This site on a LppA family lipoprotein from Mycobacteriaceae poses a problem of mixed chemistry. Its strands expose acidic and basic side chains close together, alongside aromatic and aliphatic ones, so a binder must cover nonpolar surface while accommodating charges of both signs. All structures and effects on binding described here are model predictions, with no experiment behind them.

Target sequence: MSETDSAQLEQELQSKPSLEAAQAEYQAAVQNMAGSIAALTPGTTFIIEQNTWVGCGGEYAETNAKQAYLMAVFSGPIPDAVWPQALQILKDGAAQVGASEFGTFKDNPADHDVYIAGPDGVEFRLGTQKASTLTAKSDCRLSESDGAPK

The starting design is an 83-residue helical minibinder: QSLDELLRELFNLMTEEERKAFLEGASKMSEDEDEEKVVENVRKYISEEAKKIADKVKEYLKKNEGKVTKEEFLNKVMYYYYQ

The predicted pose of the binder on its target:
Amino acid sequence: MSETDSAQLEQELQSKPSLEAAQAEYQAAVQNMAGSIAALTPGTTFIIEQNTWVGCGGEYAETNAKQAYLMAVFSGPIPDAVWPQALQILKDGAAQVGASEFGTFKDNPADHDVYIAGPDGVEFRLGTQKASTLTAKSDCRLSESDGAPK
Amino acid sequence: QSLDELLRELFNLMTEEERKAFLEGASKMSEDEDEEKVVENVRKYISEEAKKIADKVKEYLKKNEGKVTKEEFLNKVMYYYYQ
């Protein structure tokens, strides 16, 4: 990608809410979703293991854009008996930030691993085997220091 | 075959101690160590069946040099570690 194309993409990114805004929005979404999912199984807890950002790939690879990145890890598995409810929580939470494209890596008894994708790199992912993990990536954003609006 | 499928398969073939070593290696990547080196380091300890998958992971990383950031690699390793 040429330096001119990267500069154009960054200018278009400047019209979007900041990485910091995405961080706050996605942190709240993941906290709410993980809390609701953990509540389906008495005794299950979670922590936010990652609350950071990652560089963007694809057409954004040569821009300064980043994705907010959240990972919640659970103390145990999501049992099959409540998996449909956990999946619905994932779908409802992802829809609030514009993600609706469902996909599956695994869908077997006691072994589920699914994602919901949205525009510009938005992805929520939920996996469960011996324990469970919820991750979320925002769309690509510029930080405030790299030109995004406050 | 995607990196996610390969890492999932590799983790399923590893012991708990091997998984911890892999995550620790991925967490300590420096400018002088890359994703391939992390995989090679754990390859030395794991079963012959797991080594075959580790070799496929290394091949994937070589073919996709520059497309898998260290952060992305660590996040995938951590994702499967907590499964």

## Variant 1

With the swaps Asn12Asp and Tyr82Thr, the binder is predicted to bind much more weakly than the starting design. Its Tyr82, on helix 5, rests against target Glu49 and Val73, whereas Asn12, on helix 1, only grazes target Gln129. The variant has no reliable pose, but threonine may be too short to replace the ring.

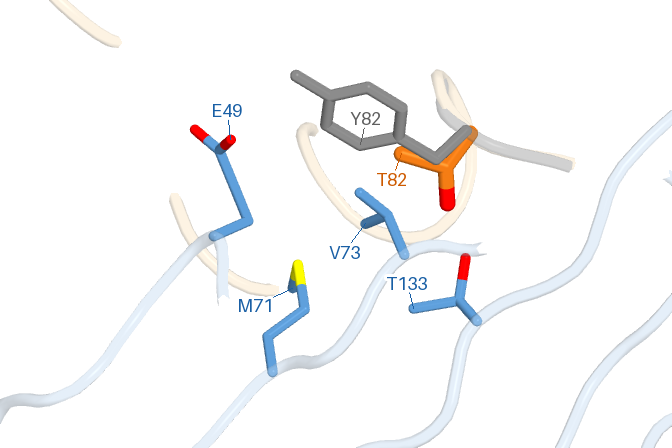
Tyr82Thr overlaid on the earlier pose, with the old side chain gray, the new one orange, and target Glu49, Met71 and Val73 blue. Each close-up shows one of several predicted models, with close polar atoms joined by dashes; a bond that most other predictions lack is treated as absent in the text.

## Variant 2

Tyr79His with Tyr82Met is also predicted to bind far more weakly, and cannot be placed with confidence. Binder Tyr79, on helix 5, lies against target Thr133 and Thr135 and hydrogen-bonds to Asp113, Arg125 and the Gly127 backbone. Histidine probably cannot span these partners, although losing the ring at position 82 may matter too.

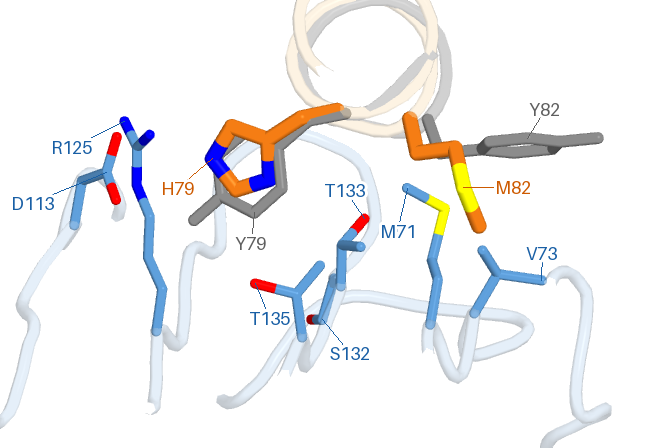
Tyr79His and Tyr82Met overlaid on the earlier pose, near target Val73, Asp113 and Arg125.

## Variant 3

Combining Asn75Tyr, Met78Gln and Gln83Trp gives a design predicted to bind much more weakly. Originally, Asn75 touches target Tyr69, Met78 covers target Glu49, Gln50 and Met71, and terminal Gln83 pairs its backbone with target Lys130 and Ala131. Two larger rings might crowd this face, but no dependable pose confirms that.

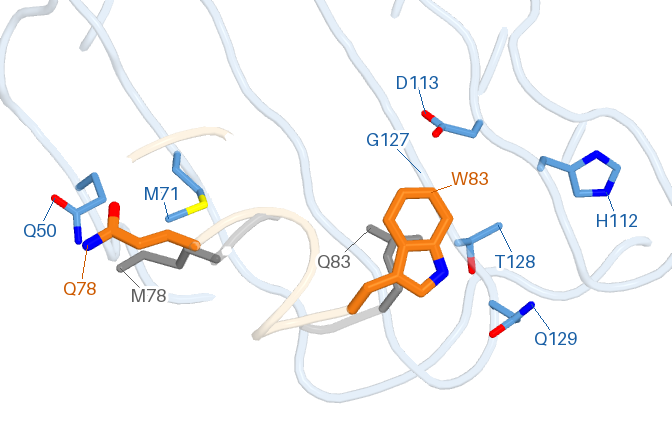
Gln83Trp and Met78Gln with target Gln50, Met71, Gly127 and Gln129.

## Variant 4

The variant carrying Asn12Asp, Tyr45Ile and Met78Arg is predicted to bind more tightly and becomes the running best. Arg78 keeps contact with target Gln50 and Met71 and adds a hydrogen bond to Gln50, as suits a long side chain with a polar tip. Asp12 still only grazes target Gln129, and position 45, on helix 3, has no lasting contact before or after. Binder Glu71 gains contact with target Val54, while Gln83 leaves target Gln129.

No single swap can take the credit. Because Asp12 is tolerated here, Tyr82Thr looks the likelier liability in variant 1.

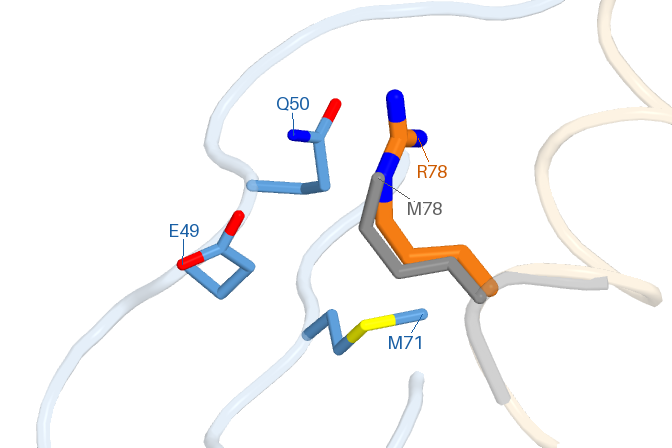
Met78Arg beside target Glu49, Gln50 and Met71.

## Variant 5

After Arg8Gly and Ser47Asn, the binder is predicted to bind more tightly again, and both swaps carry forward. Glycine gives up the salt bridges from helix 1 to target Asp111 and Asp113 and scarcely reaches Lys106, on which the arginine rested. Binder Asp12 now forms a salt bridge with that lysine, despite lying near target Asp111, and Asp4 settles against target Arg125. Binder Gln83 loses hydrogen bonds to target Thr128 and Thr133, and loop position 47 stays out of steady contact.

Removing a positive charge may free the lysine to pair with Asp12, though the swaps are not separated.

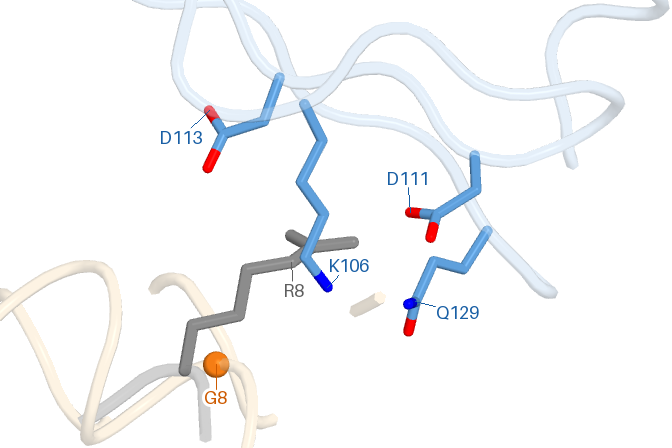
Arg8Gly near target Lys106, Asp111 and Asp113.

## Variant 6

Asp4Tyr plus Glu16Trp is predicted to bind far more weakly than the running best. Asp4, on helix 1, touches target Phe105 and forms a salt bridge with Arg125, while Glu16, on helix 2, barely reaches target Lys130. No trustworthy pose emerges, but tyrosine cannot supply that ion pair.

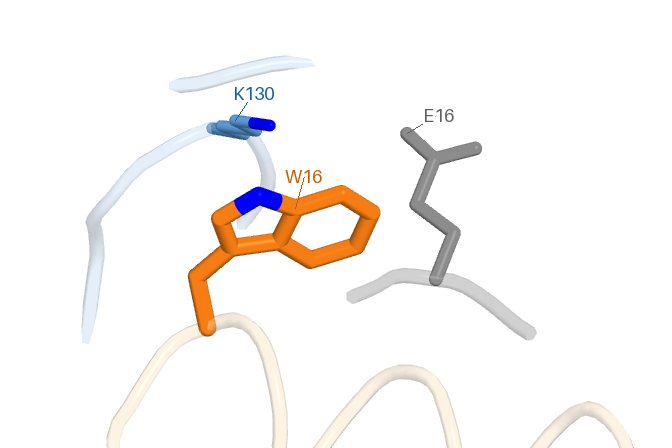
Glu16Trp overlaid on the earlier pose, beside target Lys130.

## Variant 7

With Lys20Glu and Lys76Leu, the design is predicted to bind much more weakly. Lys20, on helix 2, has no steady target contact, and Lys76, on helix 5, sits near the like charge of target Arg125. Leucine should relieve that repulsion, so the old contacts do not explain the result, and the new pose is uncertain.

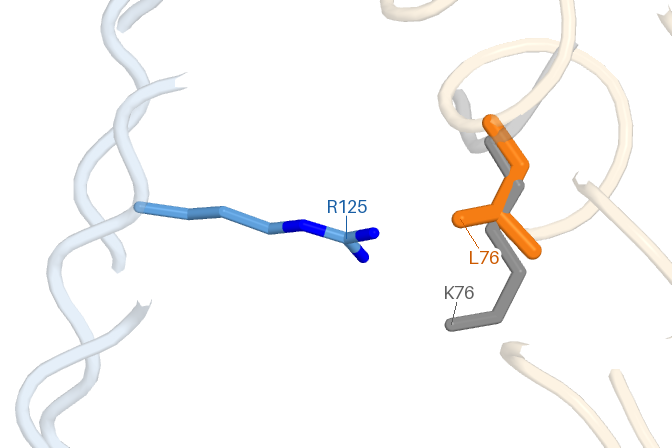
Lys76Leu beside target Arg125.

## Variant 8

Asp12Tyr, Glu16Gln and Tyr79Leu yield a binder predicted to bind far more weakly, in a different pose. Tyr12 trades the salt bridge to target Lys106 for broad contact that includes Asp113, Gly127 and Thr133, formerly partners of binder Tyr79. Leu79 makes no lasting contact, and Gln16 only brushes target Ser75. The new tyrosine apparently cannot make up for the displaced helix 5 interface.

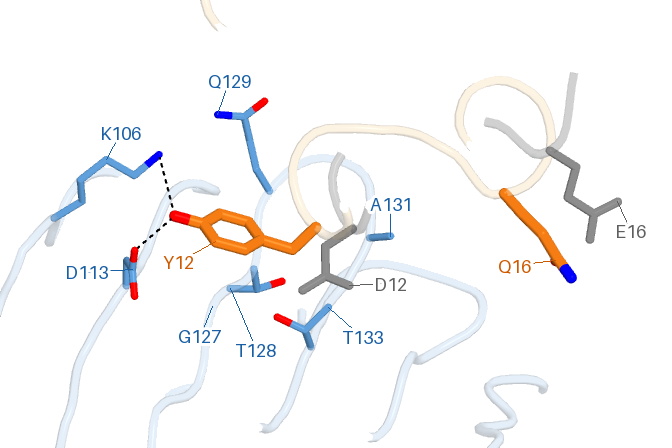
Asp12Tyr and Glu16Gln, with the old binder overlaid on the new pose, near target Lys106, Asp113 and Thr133.

## Variant 9

The pairing of Glu71His and Tyr80Trp, both on helix 5, is predicted to bind much more weakly. Glu71 hydrogen-bonds to the backbone of target Gly55, whereas histidine only skims Trp53. Tyr80 hydrogen-bonds to target Asp113 and Arg125, whereas tryptophan simply leans on Lys106 and Asp113. Binder Gln83 regains its bond to the target Thr128 backbone, but the polar losses seem to outweigh it.

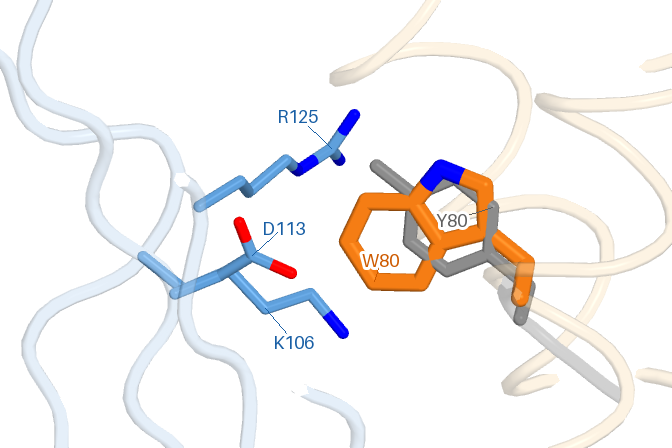
Tyr80Trp among target Lys106, Asp113 and Arg125.

## Variant 10

With Arg78Gln and Tyr80Lys, the design is predicted to bind more tightly and takes over as the running best. Lys80 replaces the tyrosine's hydrogen bonds with a salt bridge to target Asp113, although it approaches the like charge of Lys106. Gln78 retains only faint contact with target Gln50 and Met71, which arginine covered. Read with variant 9, this suggests that position 80 benefits more from a polar partner for Asp113 than from bulk, though neither swap is isolated.

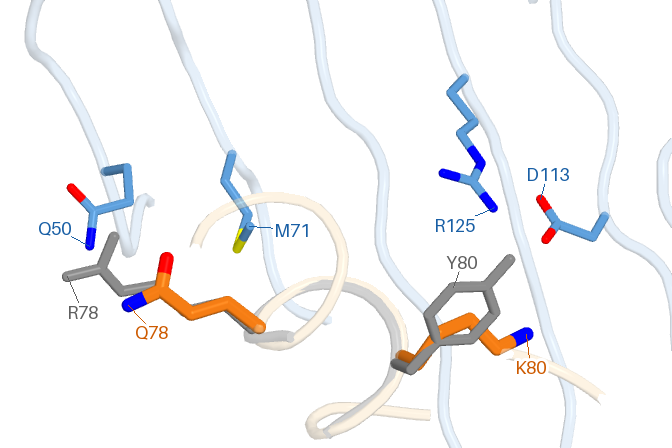
Tyr80Lys and Arg78Gln with target Gln50, Met71, Asp113 and Arg125.

## Variant 11

Asp4Gly together with Glu71Arg is predicted to bind far more weakly. Glycine abandons target Phe105 and the salt bridge to Arg125, and binder Tyr82 loses touch with target Met71. Arg71 stays against target Val54 and adds packing and a backbone hydrogen bond at Trp53. Those additions apparently do not repay the losses.

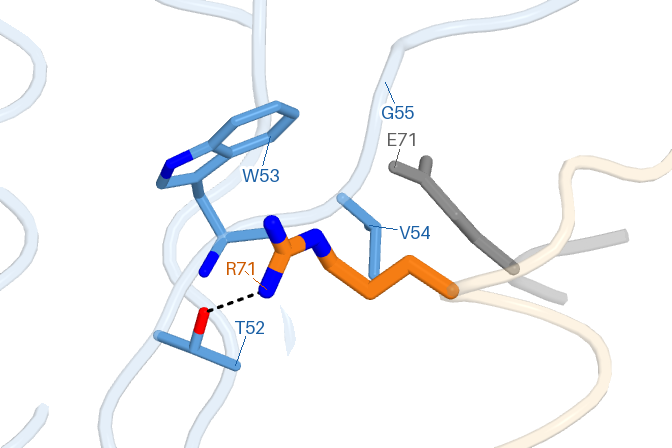
Glu71Arg alongside target Trp53, Val54 and Gly55.

## Variant 12

Gly8Arg, Asp12Asn and Asn47Ser restore three starting residues, and the result is predicted to bind much more weakly. Arg8 recovers a salt bridge to target Asp111 but presses its charge against Lys106. Asn12 keeps the aspartate's hydrogen bond to target Gln129 and loses the salt bridge to Lys106, while position 47 remains uninvolved. This fits the idea that the lysine favors an acidic neighbor.

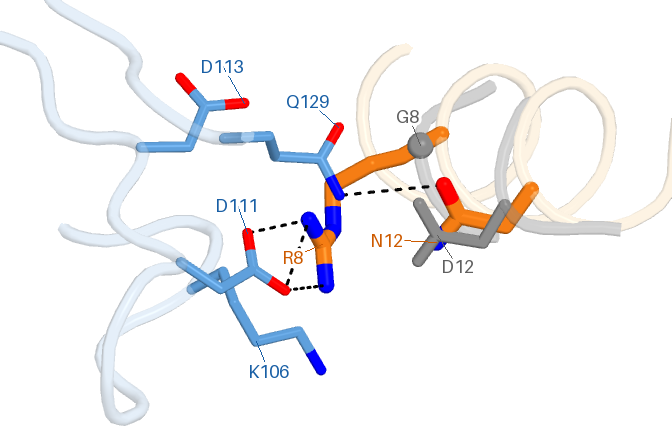
Asp12Asn and Gly8Arg near target Lys106, Asp111 and Gln129.

## Variant 13

Carrying Asp4Asn and Tyr82Gln, the binder is predicted to bind far more weakly and finds no convincing pose. In the running best, Tyr82 hydrogen-bonds to target Glu49 and lies across Met71 and Val73. Glutamine lacks that aromatic surface, and Asn4 lacks the charge that pairs with target Arg125, so either could be responsible.

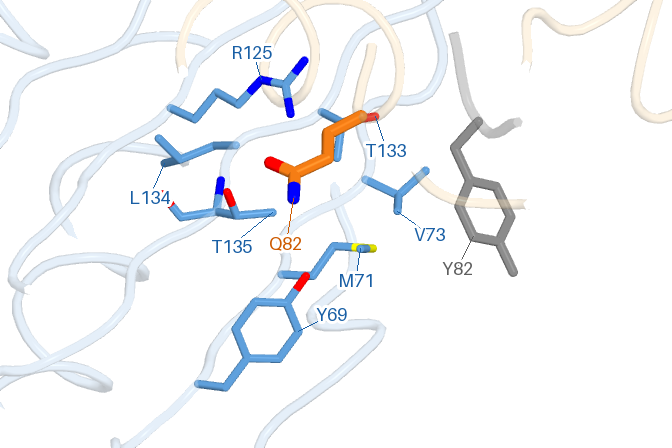
Tyr82Gln overlaid on the earlier pose, near target Met71, Val73 and Thr133.

## Variant 14

Ser2Met with Tyr82Phe is predicted to bind much more weakly, and its placement is uncertain. Phenylalanine keeps the ring but removes the hydroxyl that bonds to target Glu49. Since Ser2, in the opening loop, hardly touches target Phe105, the hydroxyl is the more plausible cause.

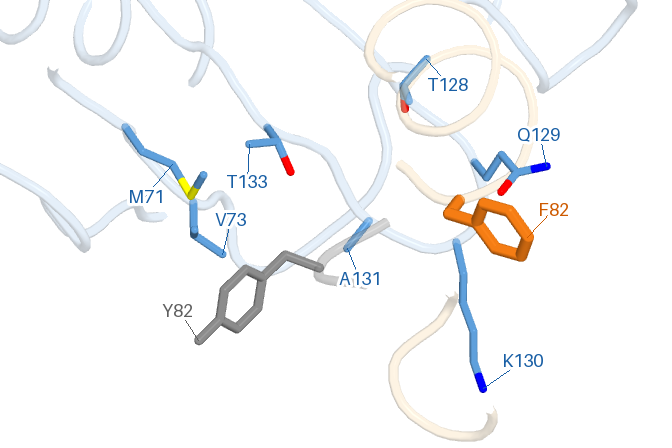
Tyr82Phe overlaid on the earlier pose, near target Met71, Val73 and Ala131.

## Variant 15

Glu71Arg and Tyr79Trp produce a design predicted to bind far more weakly. Glu71 rests on target Val54, while Tyr79 bonds to target Asp113, Arg125 and the backbones of Leu126 and Gly127. Tryptophan probably cannot reproduce this network, although no firm pose shows where it goes.

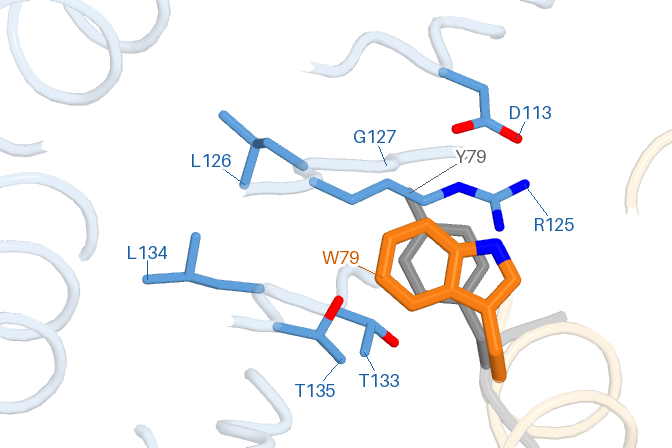
Tyr79Trp with target Asp113, Arg125, Leu126 and Gly127.

## Variant 16

With Ser2Leu, Tyr82Lys and Gln83Arg, the binder is predicted to bind much more weakly and cannot be docked reliably. Ser2 is peripheral, but lysine removes the ring covering target Met71 and Val73. Arginine may also fit poorly where Gln83 nestles against target Gly127, Ser132 and Thr133.

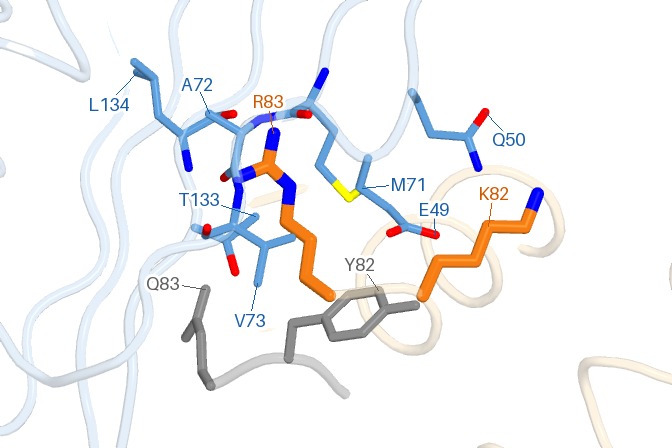
Tyr82Lys and Gln83Arg overlaid on the earlier pose, near target Glu49, Met71, Val73 and Thr133.

## Variant 17

The combination of Asp4Glu, Asp12Ser and Gln78Arg is predicted to bind far more weakly, with an unresolved pose. Serine forfeits the salt bridge to target Lys106, and the longer glutamate may misalign with target Arg125. Arg78 featured in earlier running bests, making the helix 1 swaps the stronger suspects.

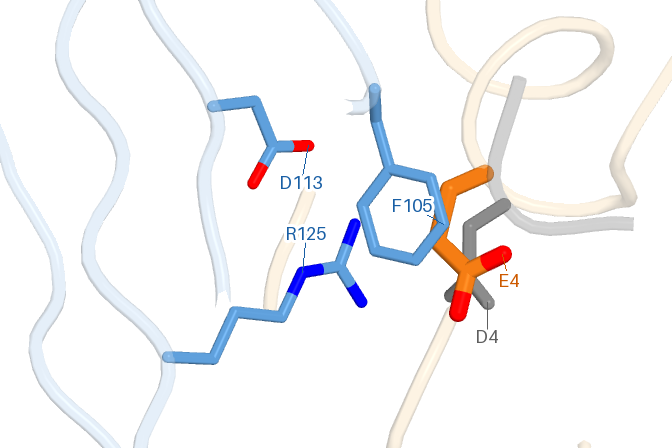
Asp4Glu overlaid on the earlier pose, near target Phe105, Asp113 and Arg125.

## Variant 18

After Glu71Gln, Tyr82Val and Gln83Ile, the design is predicted to bind much more weakly. It has no dependable pose, but valine cannot hydrogen-bond to target Glu49 as tyrosine does. Two adjacent beta-branched residues might also disturb the terminal backbone pairing with target Lys130 and Ala131.

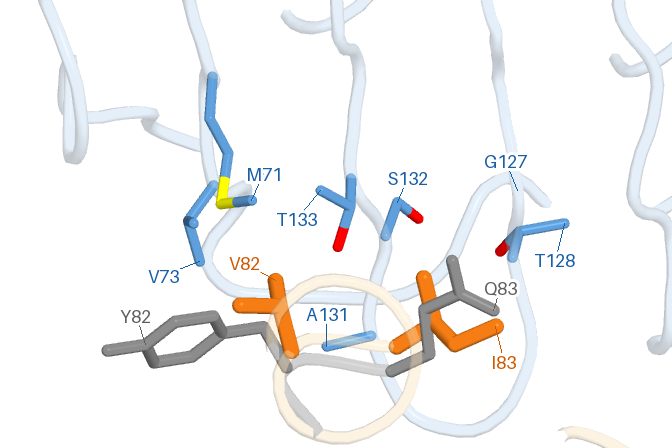
Tyr82Val and Gln83Ile overlaid on the earlier pose, near target Val73, Gly127 and Ala131.

## Variant 19

The variant with Glu71Gln, Tyr79Trp and Lys80Asp is predicted to bind far more weakly. Gln71 still touches target Val54, and Trp79 covers the tyrosine's site but makes none of its hydrogen bonds. Asp80 loses the salt bridge to target Asp113, which probably repels it. Elsewhere, binder Lys76 no longer sits close to target Arg125, and Gln83 exchanges contact with target Ser132 for a bond to the Thr128 backbone. Packing alone appears insufficient here.

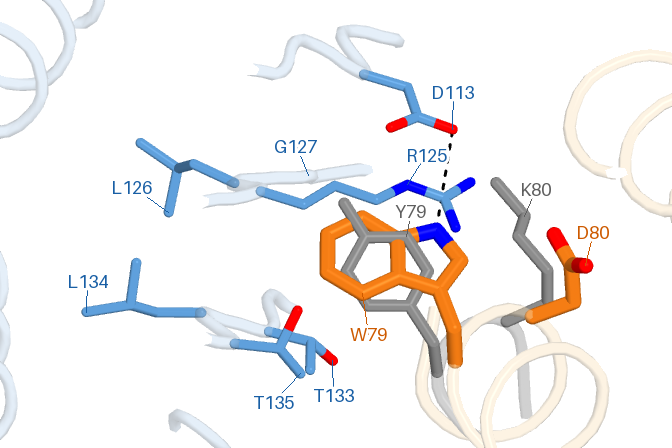
Tyr79Trp and Lys80Asp with target Asp113, Arg125, Gly127 and Thr133.

## What the predictions favor

The best design overall is variant 10, predicted to bind far more tightly than the start. It carries Arg8Gly, Asn12Asp, Tyr45Ile, Ser47Asn, Met78Gln and Tyr80Lys.

Final sequence: QSLDELLGELFDLMTEEERKAFLEGASKMSEDEDEEKVVENVRKIINEEAKKIADKVKEYLKKNEGKVTKEEFLNKVQYKYYQ

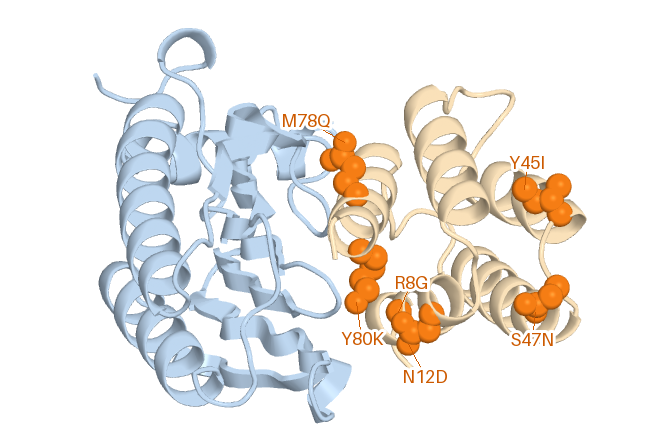
The final complex, with the target pale blue, the binder pale orange, and side chains that differ from the start as orange spheres.

Every variant combines swaps, so preferences at single positions are inferences. The predictions favor two binder tyrosines that both pack and hydrogen-bond: Tyr79 at target Asp113, Arg125 and the adjoining backbone, and Tyr82 at target Glu49, Met71 and Val73. They also favor keeping binder Gln83, whose backbone pairs with the target loop, and Glu71 and Asn75 against target Val54 and Tyr69.

Around this core, they favor matched charges: binder Asp4 for target Arg125, Asp12 for target Lys106, and Lys80 for target Asp113. Binder position 8 does well with glycine, and position 78 accepts arginine or glutamine in some contexts. The predictions disfavor replacing either core tyrosine, even with another aromatic residue, neutralizing Asp4 or Asp12, and trading polar partners for bulk.